The target is a bacterial PqqD family protein, with this sequence: MASGRSSTVPEHYVARNPQAAWRVYDGEAVILLAQDSTLNTLNSVGTLIWEVADGVTPVSGIVSRICEEFDVEPIDARRDAAAFIEKLCRRGLLTVSETPENGA

The starting antibody Fv, with VH and VL each numbered sequentially, is: VH: QVQLVQSGAEVKKPGASVKVSCKASGYTFTDYTINWVRQATGQGLEWMGWMDPEDGETGYAQKFQGRVTMTRNTSISTAYMELSSLRSEDTAVYYCARFIFFLRPDDDAAFEVWGQGTTVTVSS VL: QSVLTQPPSVSAAPGQKVTISCSGSSSIMGGNYVYWYQQLPGTAPKLLIYSNSNRPSGIPDRFSGSKSGTSATLGITGLQTGDEADYYCGTYLYIRGFYMVFGGGTKLTVL

Modelled complex:
Amino acid sequence: MASGRSSTVPEHYVARNPQAAWRVYDGEAVILLAQDSTLNTLNSVGTLIWEVADGVTPVSGIVSRICEEFDVEPIDARRDAAAFIEKLCRRGLLTVSETPENGA
Amino acid sequence: QVQLVQSGAEVKKPGASVKVSCKASGYTFTDYTINWVRQATGQGLEWMGWMDPEDGETGYAQKFQGRVTMTRNTSISTAYMELSSLRSEDTAVYYCARFIFFLRPDDDAAFEVWGQGTTVTVSS
Amino acid sequence: QSVLTQPPSVSAAPGQKVTISCSGSSSIMGGNYVYWYQQLPGTAPKLLIYSNSNRPSGIPDRFSGSKSGTSATLGITGLQTGDEADYYCGTYLYIRGFYMVFGGGTKLTVL
């Protein structure tokens, strides 16, 4: 059913902060930004998001990867991925942009 | 249906503190951050900080570091902003808002919502 | 001074069109989405345009937004006296975390 909405949601491209030090251990990422000394440990879904956040993968692509790897409904995956990306952006671990990083 | 309802106007003397409340309804309080924005009379909007109700994490604008504290009580879906060491320059309308950082590609229920504002007057 | 620059005021007659600009440095405007807010007298701001050009449900299509380079534009056609308000642009910045900044605001007068 058409919602009557005129909005088109442009893609958000998600990138890791290049100043973050991180390692994946047993399928779970551990991330550190030296300047705030906060240790961040991600579960398996969060680790997938982190690993594919390369500055050229859009949020829609991240959601597709979650649905391919985990038994979750797309609407739930989309909501949860968005909330997770926002949280990491607030912590300075991820950035988002309207354009992909490889715009040479 | 989604609402943010703020506490009433406050009159304070310089040096005092003020704590403004912001009660959320119509959505799951812990799913979205609460931002605080103020506006002095005849002036523009000034962002103060965000607070994540899920875990209480905050991020404050540099101007307010050391004077502002943002908290919440999840059992009553209420956010709080406390500003200390008040000066006349802090006289403003203070708003809470549920900002949306990411758009909702498959859900339009997550629109941005603002409280009605709380006037704080600081005068000697 | 605001990091986002808007004209302090604009005016036009009912039925006409106006545009309101918002500009900043490339570090602020490049790659960051622009949001527009309408603030009617005595009320809280209301989101008018999100992510450069999208309208929330309930915002009429005579309001439009665009962004090119380091400049964004709010367009309002078919002006009505009820459009008389202050208009703010805003964007999220990534600097040691994530925060919102607003332009200085533009007063629209409908004469």

Every structure and every effect on binding described here comes from a calculation, and none from an experiment.

We begin with VH T33V, in CDR-H1, where the threonine rests against the target's Arg90. The mutation is predicted to be advantageous, and the variant becomes the running best. Valine sits against the same arginine. It has nearly the shape of threonine, with a methyl in place of the hydroxyl, so it may be a better match for the hydrocarbon part of the arginine side chain.

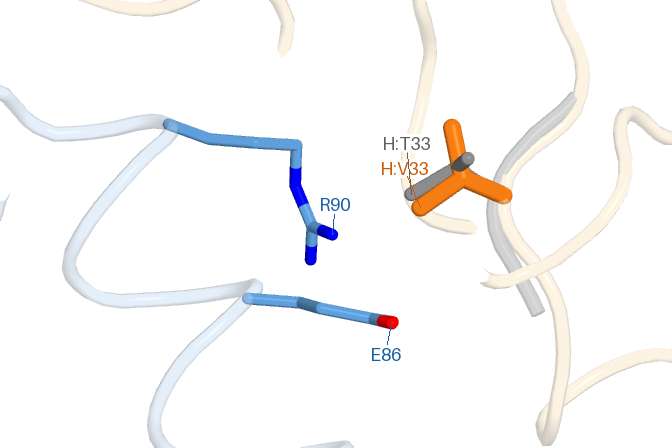
VH T33V beside target Glu86 and Arg90, with the old side chain in gray, the new one in orange and target residues in blue. Dashes in these pictures mark polar contacts in a single prediction; some don't hold up in repeat predictions, and the text doesn't count them.

Next comes VH D106N, in CDR-H3, where the aspartate only grazes the target's Thr8, Val9 and Pro10. The result is a large predicted loss, so the aspartate stays. The variant cannot be placed on the target with confidence. Since the two side chains are alike in size, the negative charge probably matters, though those faint contacts do not explain why.

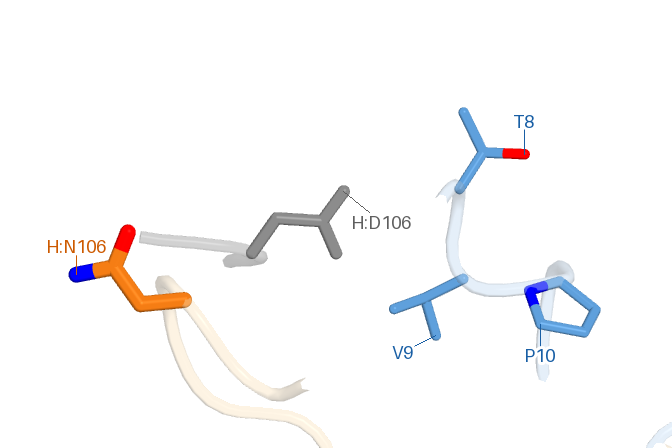
VH D106N, shown with target Thr8, Val9 and Pro10.

In the same loop, VH L103W enlarges a leucine that lies against target His12, Ala82 and Ile85 and hydrogen-bonds through its backbone to Arg78. This is predicted to be tolerated, with no real gain, and we keep leucine. The tryptophan meets target Val9 instead, while VH Phe102 picks up target Ala82 and VH Pro105 picks up target Ile75. One set of contacts seems to pay for the other.

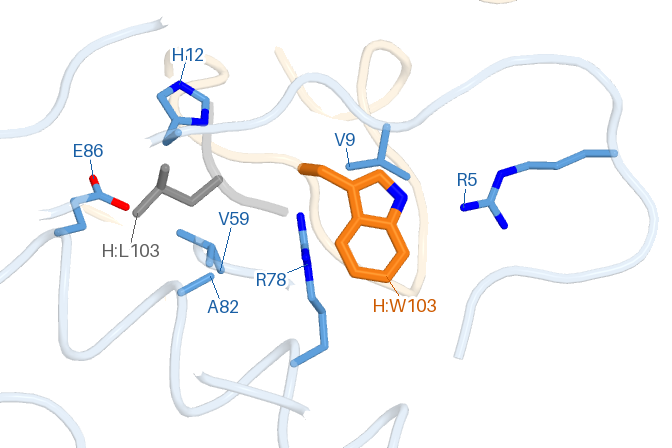
VH L103W among target residues including Val9, His12, Arg78 and Ala82.

Now take VH W50E, in CDR-H2, where the tryptophan leans on target Arg90. The variant scores below the running best and is set aside. Glutamate hardly reaches the arginine, and packing is also lost between VH Val33 and target Arg90, VH Glu57 and target Arg91, and VH Phe102 and target Glu86. A broad aromatic face appears to serve this arginine better than an opposite charge does.

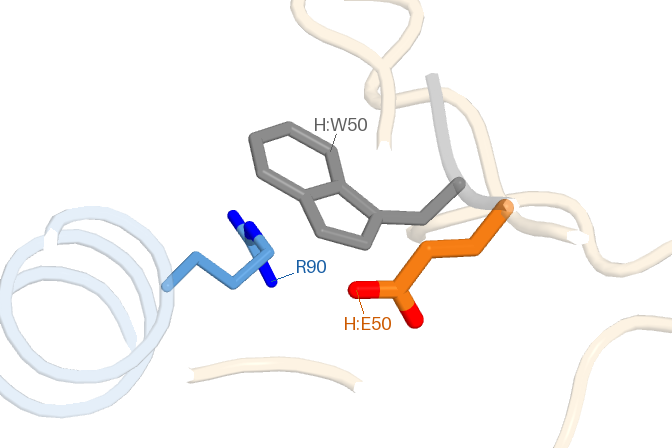
VH W50E next to target Arg90.

VH W50D+D55Y changes that tryptophan along with an aspartate that forms a salt bridge to target Arg91. The calculation strongly disfavors the pair, and neither is kept. No reliable binding geometry emerges. Giving up both the ring against target Arg90 and the neighboring charge pair is a plausible cause, but we cannot divide the blame.

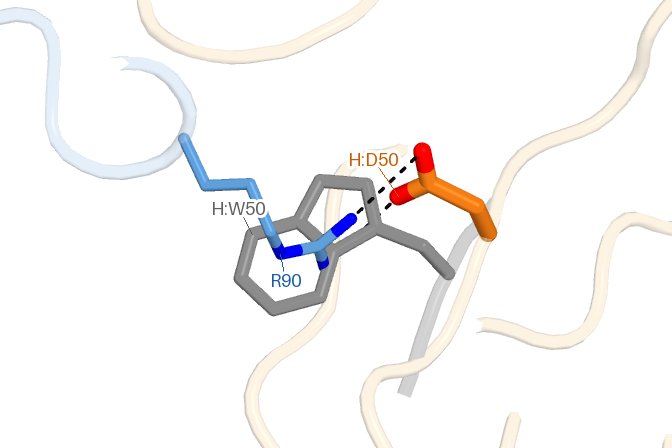
VH W50D, one mutation of the pair, with target Arg90.

The next variant spans both chains: VH E54G + VL G31Y. The CDR-H2 glutamate pairs with target Lys87, and the CDR-L1 glycine uses its backbone to hydrogen-bond to target Ser97 and to the backbone of Glu98. Together the mutations are predicted to be very damaging, and both are dropped. The modelled complex is too uncertain to read. One mutation removes a salt bridge and the other may crowd a close backbone approach, so either could be responsible.

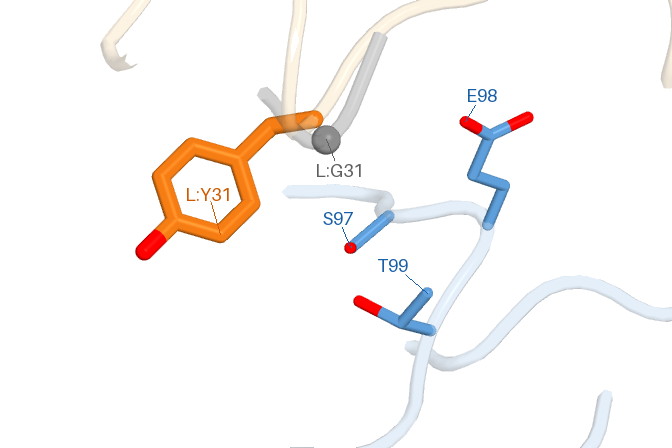
VL G31Y alongside target Ser97, Glu98 and Thr99.

With VH E54R, the glutamate that pairs with target Lys87 changes alone. This scores far below the running best, which stays as it is. We have no trustworthy structure for the variant, but the chemistry suggests a reason: an attraction to the lysine is replaced by repulsion between two positive charges.

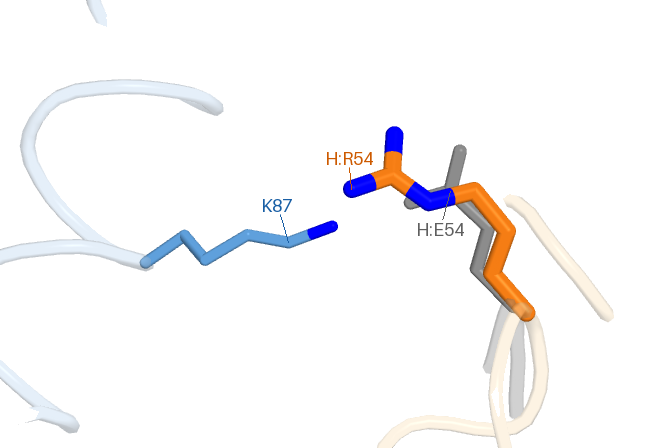
VH E54R near target Lys87, with the variant laid onto the earlier design's pose.

VH W50Q+F102Y alters two aromatic residues, the tryptophan on target Arg90 and a CDR-H3 phenylalanine that touches target His12, Glu86 and Val96. The combination is predicted to be harmful and is not carried forward. Glutamine only brushes the arginine, and tyrosine makes just glancing contact with the histidine and glutamate. Packing thins at both sites, so this variant alone cannot tell us which matters.

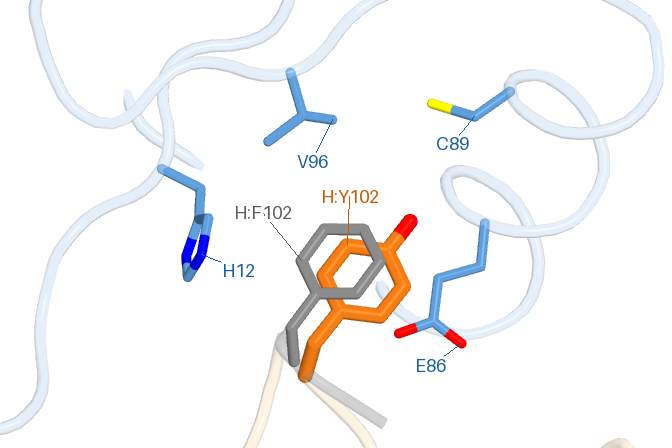
VH F102Y in the double variant, with target His12, Glu86, Cys89 and Val96.

Here is VH F102Y by itself, replacing the same ring against target His12, Glu86 and Val96. It is predicted to be harmless but no improvement, so the running best is unchanged. The tyrosine still lies against the histidine. By inference, the loss in the previous pair comes mainly from VH W50Q.

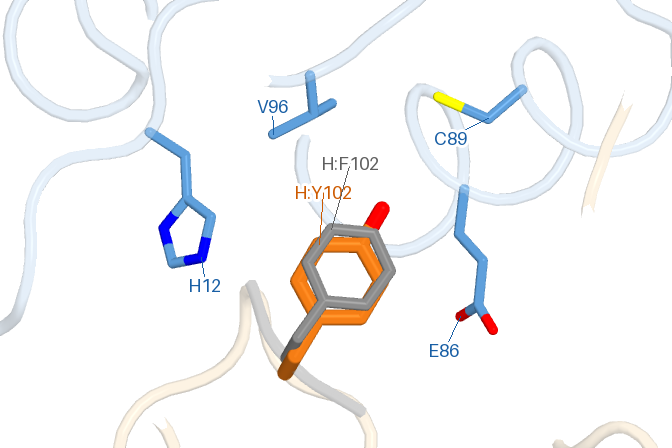
VH F102Y alone, with target His12, Glu86, Cys89 and Val96.

Over in CDR-L1, VL Y33N replaces a tyrosine that contacts target Pro10, His12 and Glu98 and hydrogen-bonds to the backbone of Glu11. We get a predicted loss, and tyrosine stays. Asparagine retains only the contact with target Glu98. That glutamate also loses its backbone hydrogen bond with VL Gly31 and its salt bridge with VL Lys67, and VH Phe102 comes off target His12. The large ring probably helps seat its neighbors as well as itself.

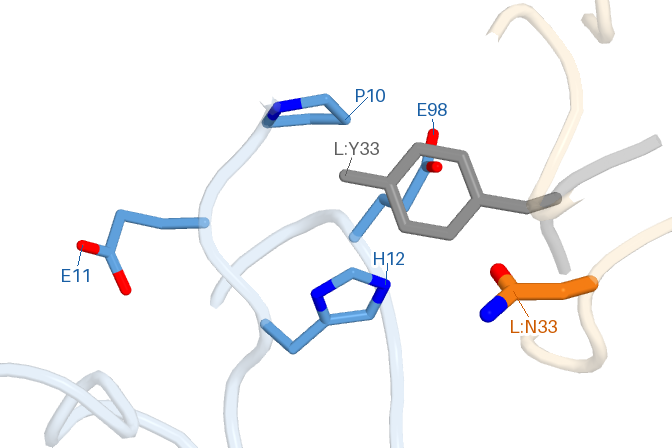
VL Y33N with target Pro10, Glu11, His12 and Glu98.

VH D52N takes us back to CDR-H2, where the aspartate forms salt bridges with target Lys87 and Arg90. The mutation is predicted to be severely damaging and is discarded. The calculation finds no convincing placement for this variant. An amide can still hydrogen-bond, but this basic patch appears to need the full negative charge.

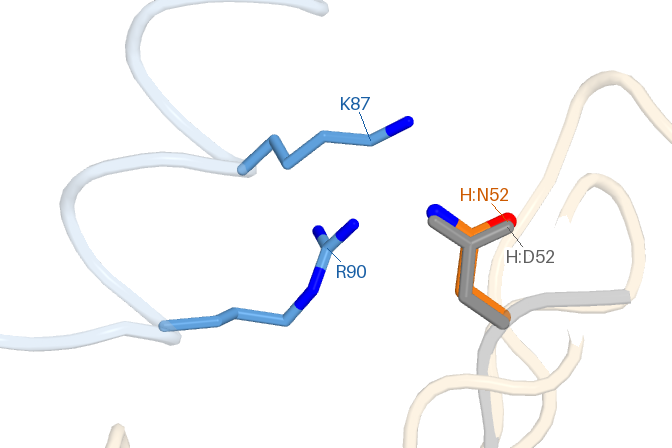
VH D52N near target Lys87 and Arg90, with the variant superimposed on the earlier design's pose.

VH F102P puts proline in place of the phenylalanine that touches target His12, Glu86 and Val96. This is favored by the calculation and becomes the running best. Proline itself scarcely meets the histidine, but VH Leu103 now reaches target Val59 and Val96, and VL Tyr33 gains a hydrogen bond to target His12. Meanwhile VH Pro105 leaves target Arg78. Proline restricts the backbone, so the benefit may come from a loop shape that lets the leucine settle into a hydrophobic patch.

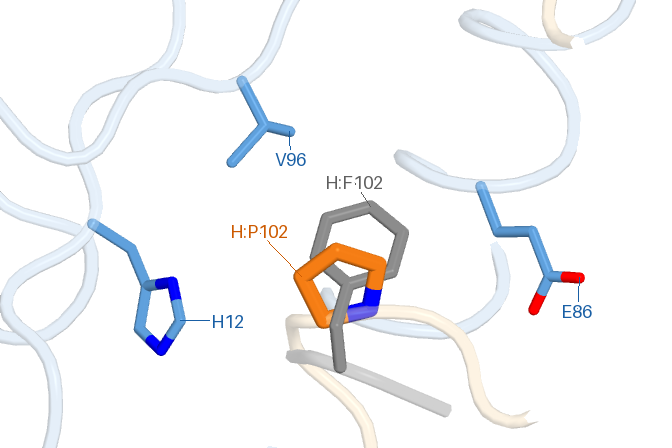
VH F102P with target His12, Glu86 and Val96.

On this new background we see VH W50E again, replacing the tryptophan that rests on target Arg90. It is disfavored by the calculation, and tryptophan is retained. This time the glutamate does form a salt bridge with the arginine, but VH Val33 and VL Phe98 both lose their packing on it. New contacts from VH Pro102 to target His12 and VH Pro105 to target Arg78 do not make up the difference. Enclosing the arginine seems to be worth more than adding a charge partner here.

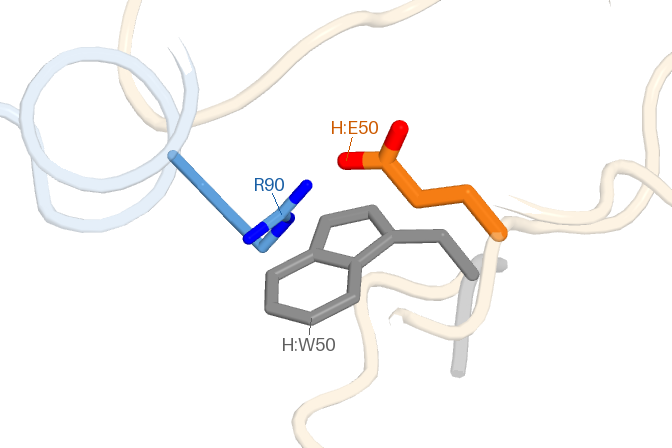
VH W50E on the VH Pro102 background, with target Arg90.

VL F98L, in CDR-L3, changes a phenylalanine that sits against target Cys89 and Arg90. The variant scores above the running best and takes its place. Leucine keeps the arginine contact, its backbone hydrogen-bonds to the backbone of target Cys89, and VH Phe101 gains packing on target Val96. Perhaps the smaller hydrophobic side chain lets the loop come closer.

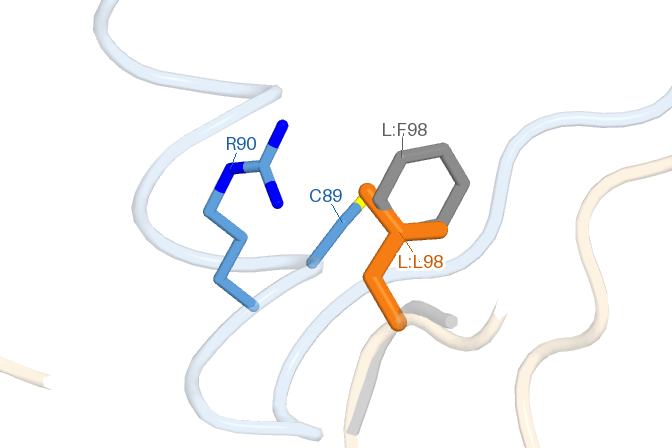
VL F98L beside target Cys89 and Arg90.

Consider VH E112D + VL R96N. The CDR-H3 glutamate has no consistent contact with the target, and the CDR-L3 arginine just skims target Gln35. The predicted effect is neutral, and neither mutation is adopted. Asparagine hydrogen-bonds to that glutamine, and VH Glu57 gains packing on target Arg91. A new hydrogen bond need not help, since it may simply replace one made with water.

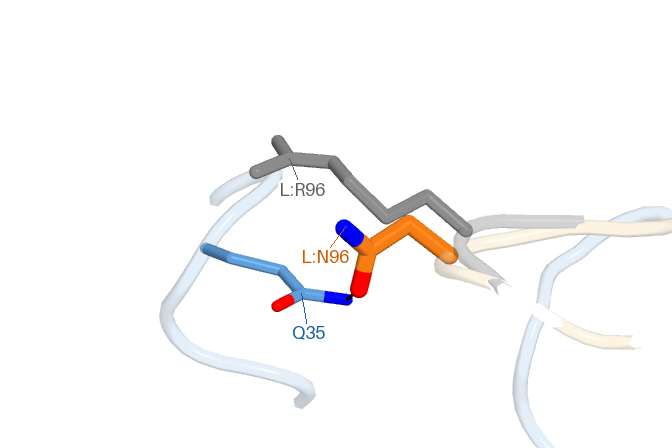
VL R96N next to target Gln35.

In VH R104E + VL Y33F, the CDR-H3 arginine starts out in a salt bridge with target Glu86. The tyrosine lies against target His12, Ser97 and Glu98, with hydrogen bonds to His12 and the Glu11 backbone. The pair scores about level with the running best and is not kept. Phenylalanine loses those hydrogen bonds but preserves the packing and adds target Pro10. The new glutamate only grazes target Arg78, which loses its bond to the VH Leu103 backbone. Elsewhere, VH Glu57 packs against target Arg91 and the VH Pro102 backbone bonds to target His12. Compared with VL Y33N, this suggests the ring matters more than its hydroxyl, although the two mutations could be offsetting each other.

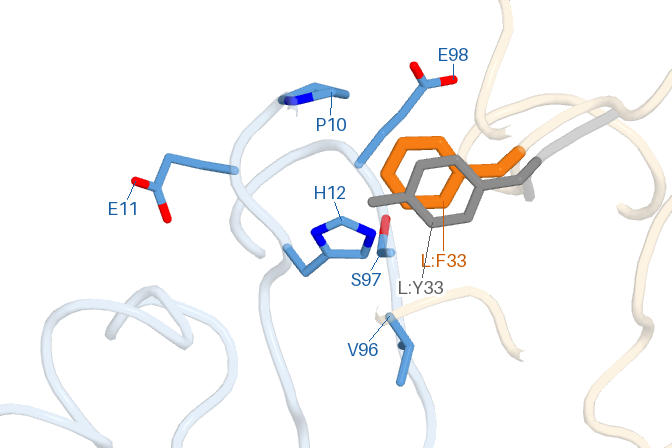
VL Y33F among target residues including Pro10, His12, Ser97 and Glu98.

VH P105E + VL M100F changes a CDR-H3 proline and a CDR-L3 methionine, neither of which holds a steady contact with the target in the running best. The pair is predicted to be helpful, and both are carried forward. The glutamate hydrogen-bonds to target His12, while the phenylalanine makes no lasting target contact. VH Arg104 also gains packing on target Ala82, and VL Tyr33 bonds to the backbone of target Ser97. The glutamate offers the more visible explanation, but the phenylalanine could act within the antibody, and neither is tested alone.

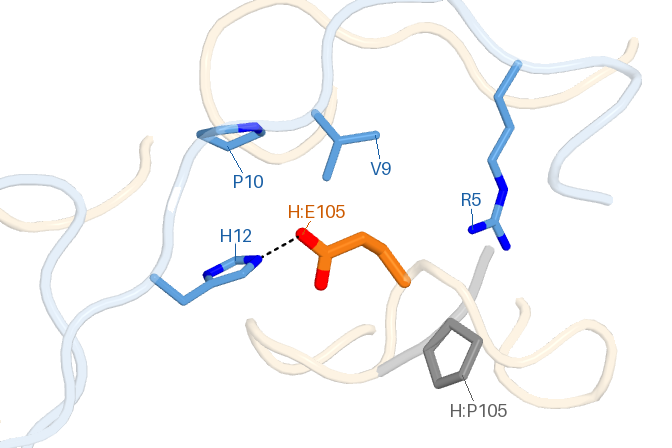
VH P105E with target Arg5, Val9, Pro10 and His12, the old binder laid onto the new pose.

VH F111L changes a CDR-H3 phenylalanine that has no persistent target contact. It is predicted to be tolerated, without a gain, so phenylalanine stays. Leucine does not engage the target either, which probably explains why the exchange matters so little.

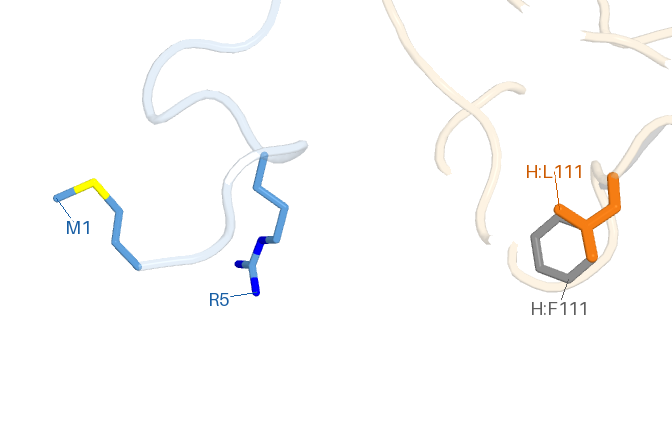
VH F111L, shown with target Met1 and Arg5.

The best design overall therefore carries VH T33V+F102P+P105E and VL F98L+M100F. In the calculation it scores far above the start, and its interface is modelled with confidence.

Its sequences are: VH: QVQLVQSGAEVKKPGASVKVSCKASGYTFTDYVINWVRQATGQGLEWMGWMDPEDGETGYAQKFQGRVTMTRNTSISTAYMELSSLRSEDTAVYYCARFIFPLREDDDAAFEVWGQGTTVTVSS VL: QSVLTQPPSVSAAPGQKVTISCSGSSSIMGGNYVYWYQQLPGTAPKLLIYSNSNRPSGIPDRFSGSKSGTSATLGITGLQTGDEADYYCGTYLYIRGLYFVFGGGTKLTVL

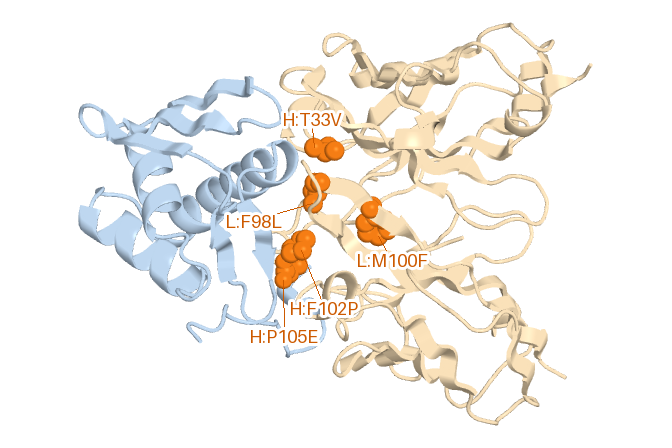
The whole final complex, with the target in pale blue, the binder in pale orange and side chains that differ from the start as orange spheres.

So what does this target want from a binder? At its basic helical patch of Lys87, Arg90 and Arg91, the predictions favor acidic side chains at VH 52, 54, 55 and 57, with the clearest evidence for Asp52 and Glu54. They also favor nonpolar packing around target Arg90, supplied by VH Trp50, VH Val33 and VL Leu98.

In CDR-H3, the predictions favor hydrophobic VH Phe101 and Leu103 against the surface around target Val96, with a proline between them that may set the loop's shape. VH Asp106 is worth keeping, and in the final model it pairs with target Arg78. VH Glu105 adds a hydrogen bond to target His12, though its predicted benefit is seen only together with VL Phe100. Against the target loops carrying His12 and Glu98, the favored arrangement has an aromatic ring at VL 33, accompanied by backbone hydrogen bonds from VL Gly31 and a salt bridge from VL Lys67.

What the predictions argue against is neutralizing VH Asp52 or Asp106, reversing the charge of VH Glu54, or trading the rings of VH Trp50 and VL Tyr33 for smaller polar side chains, even when the replacement can form a salt bridge.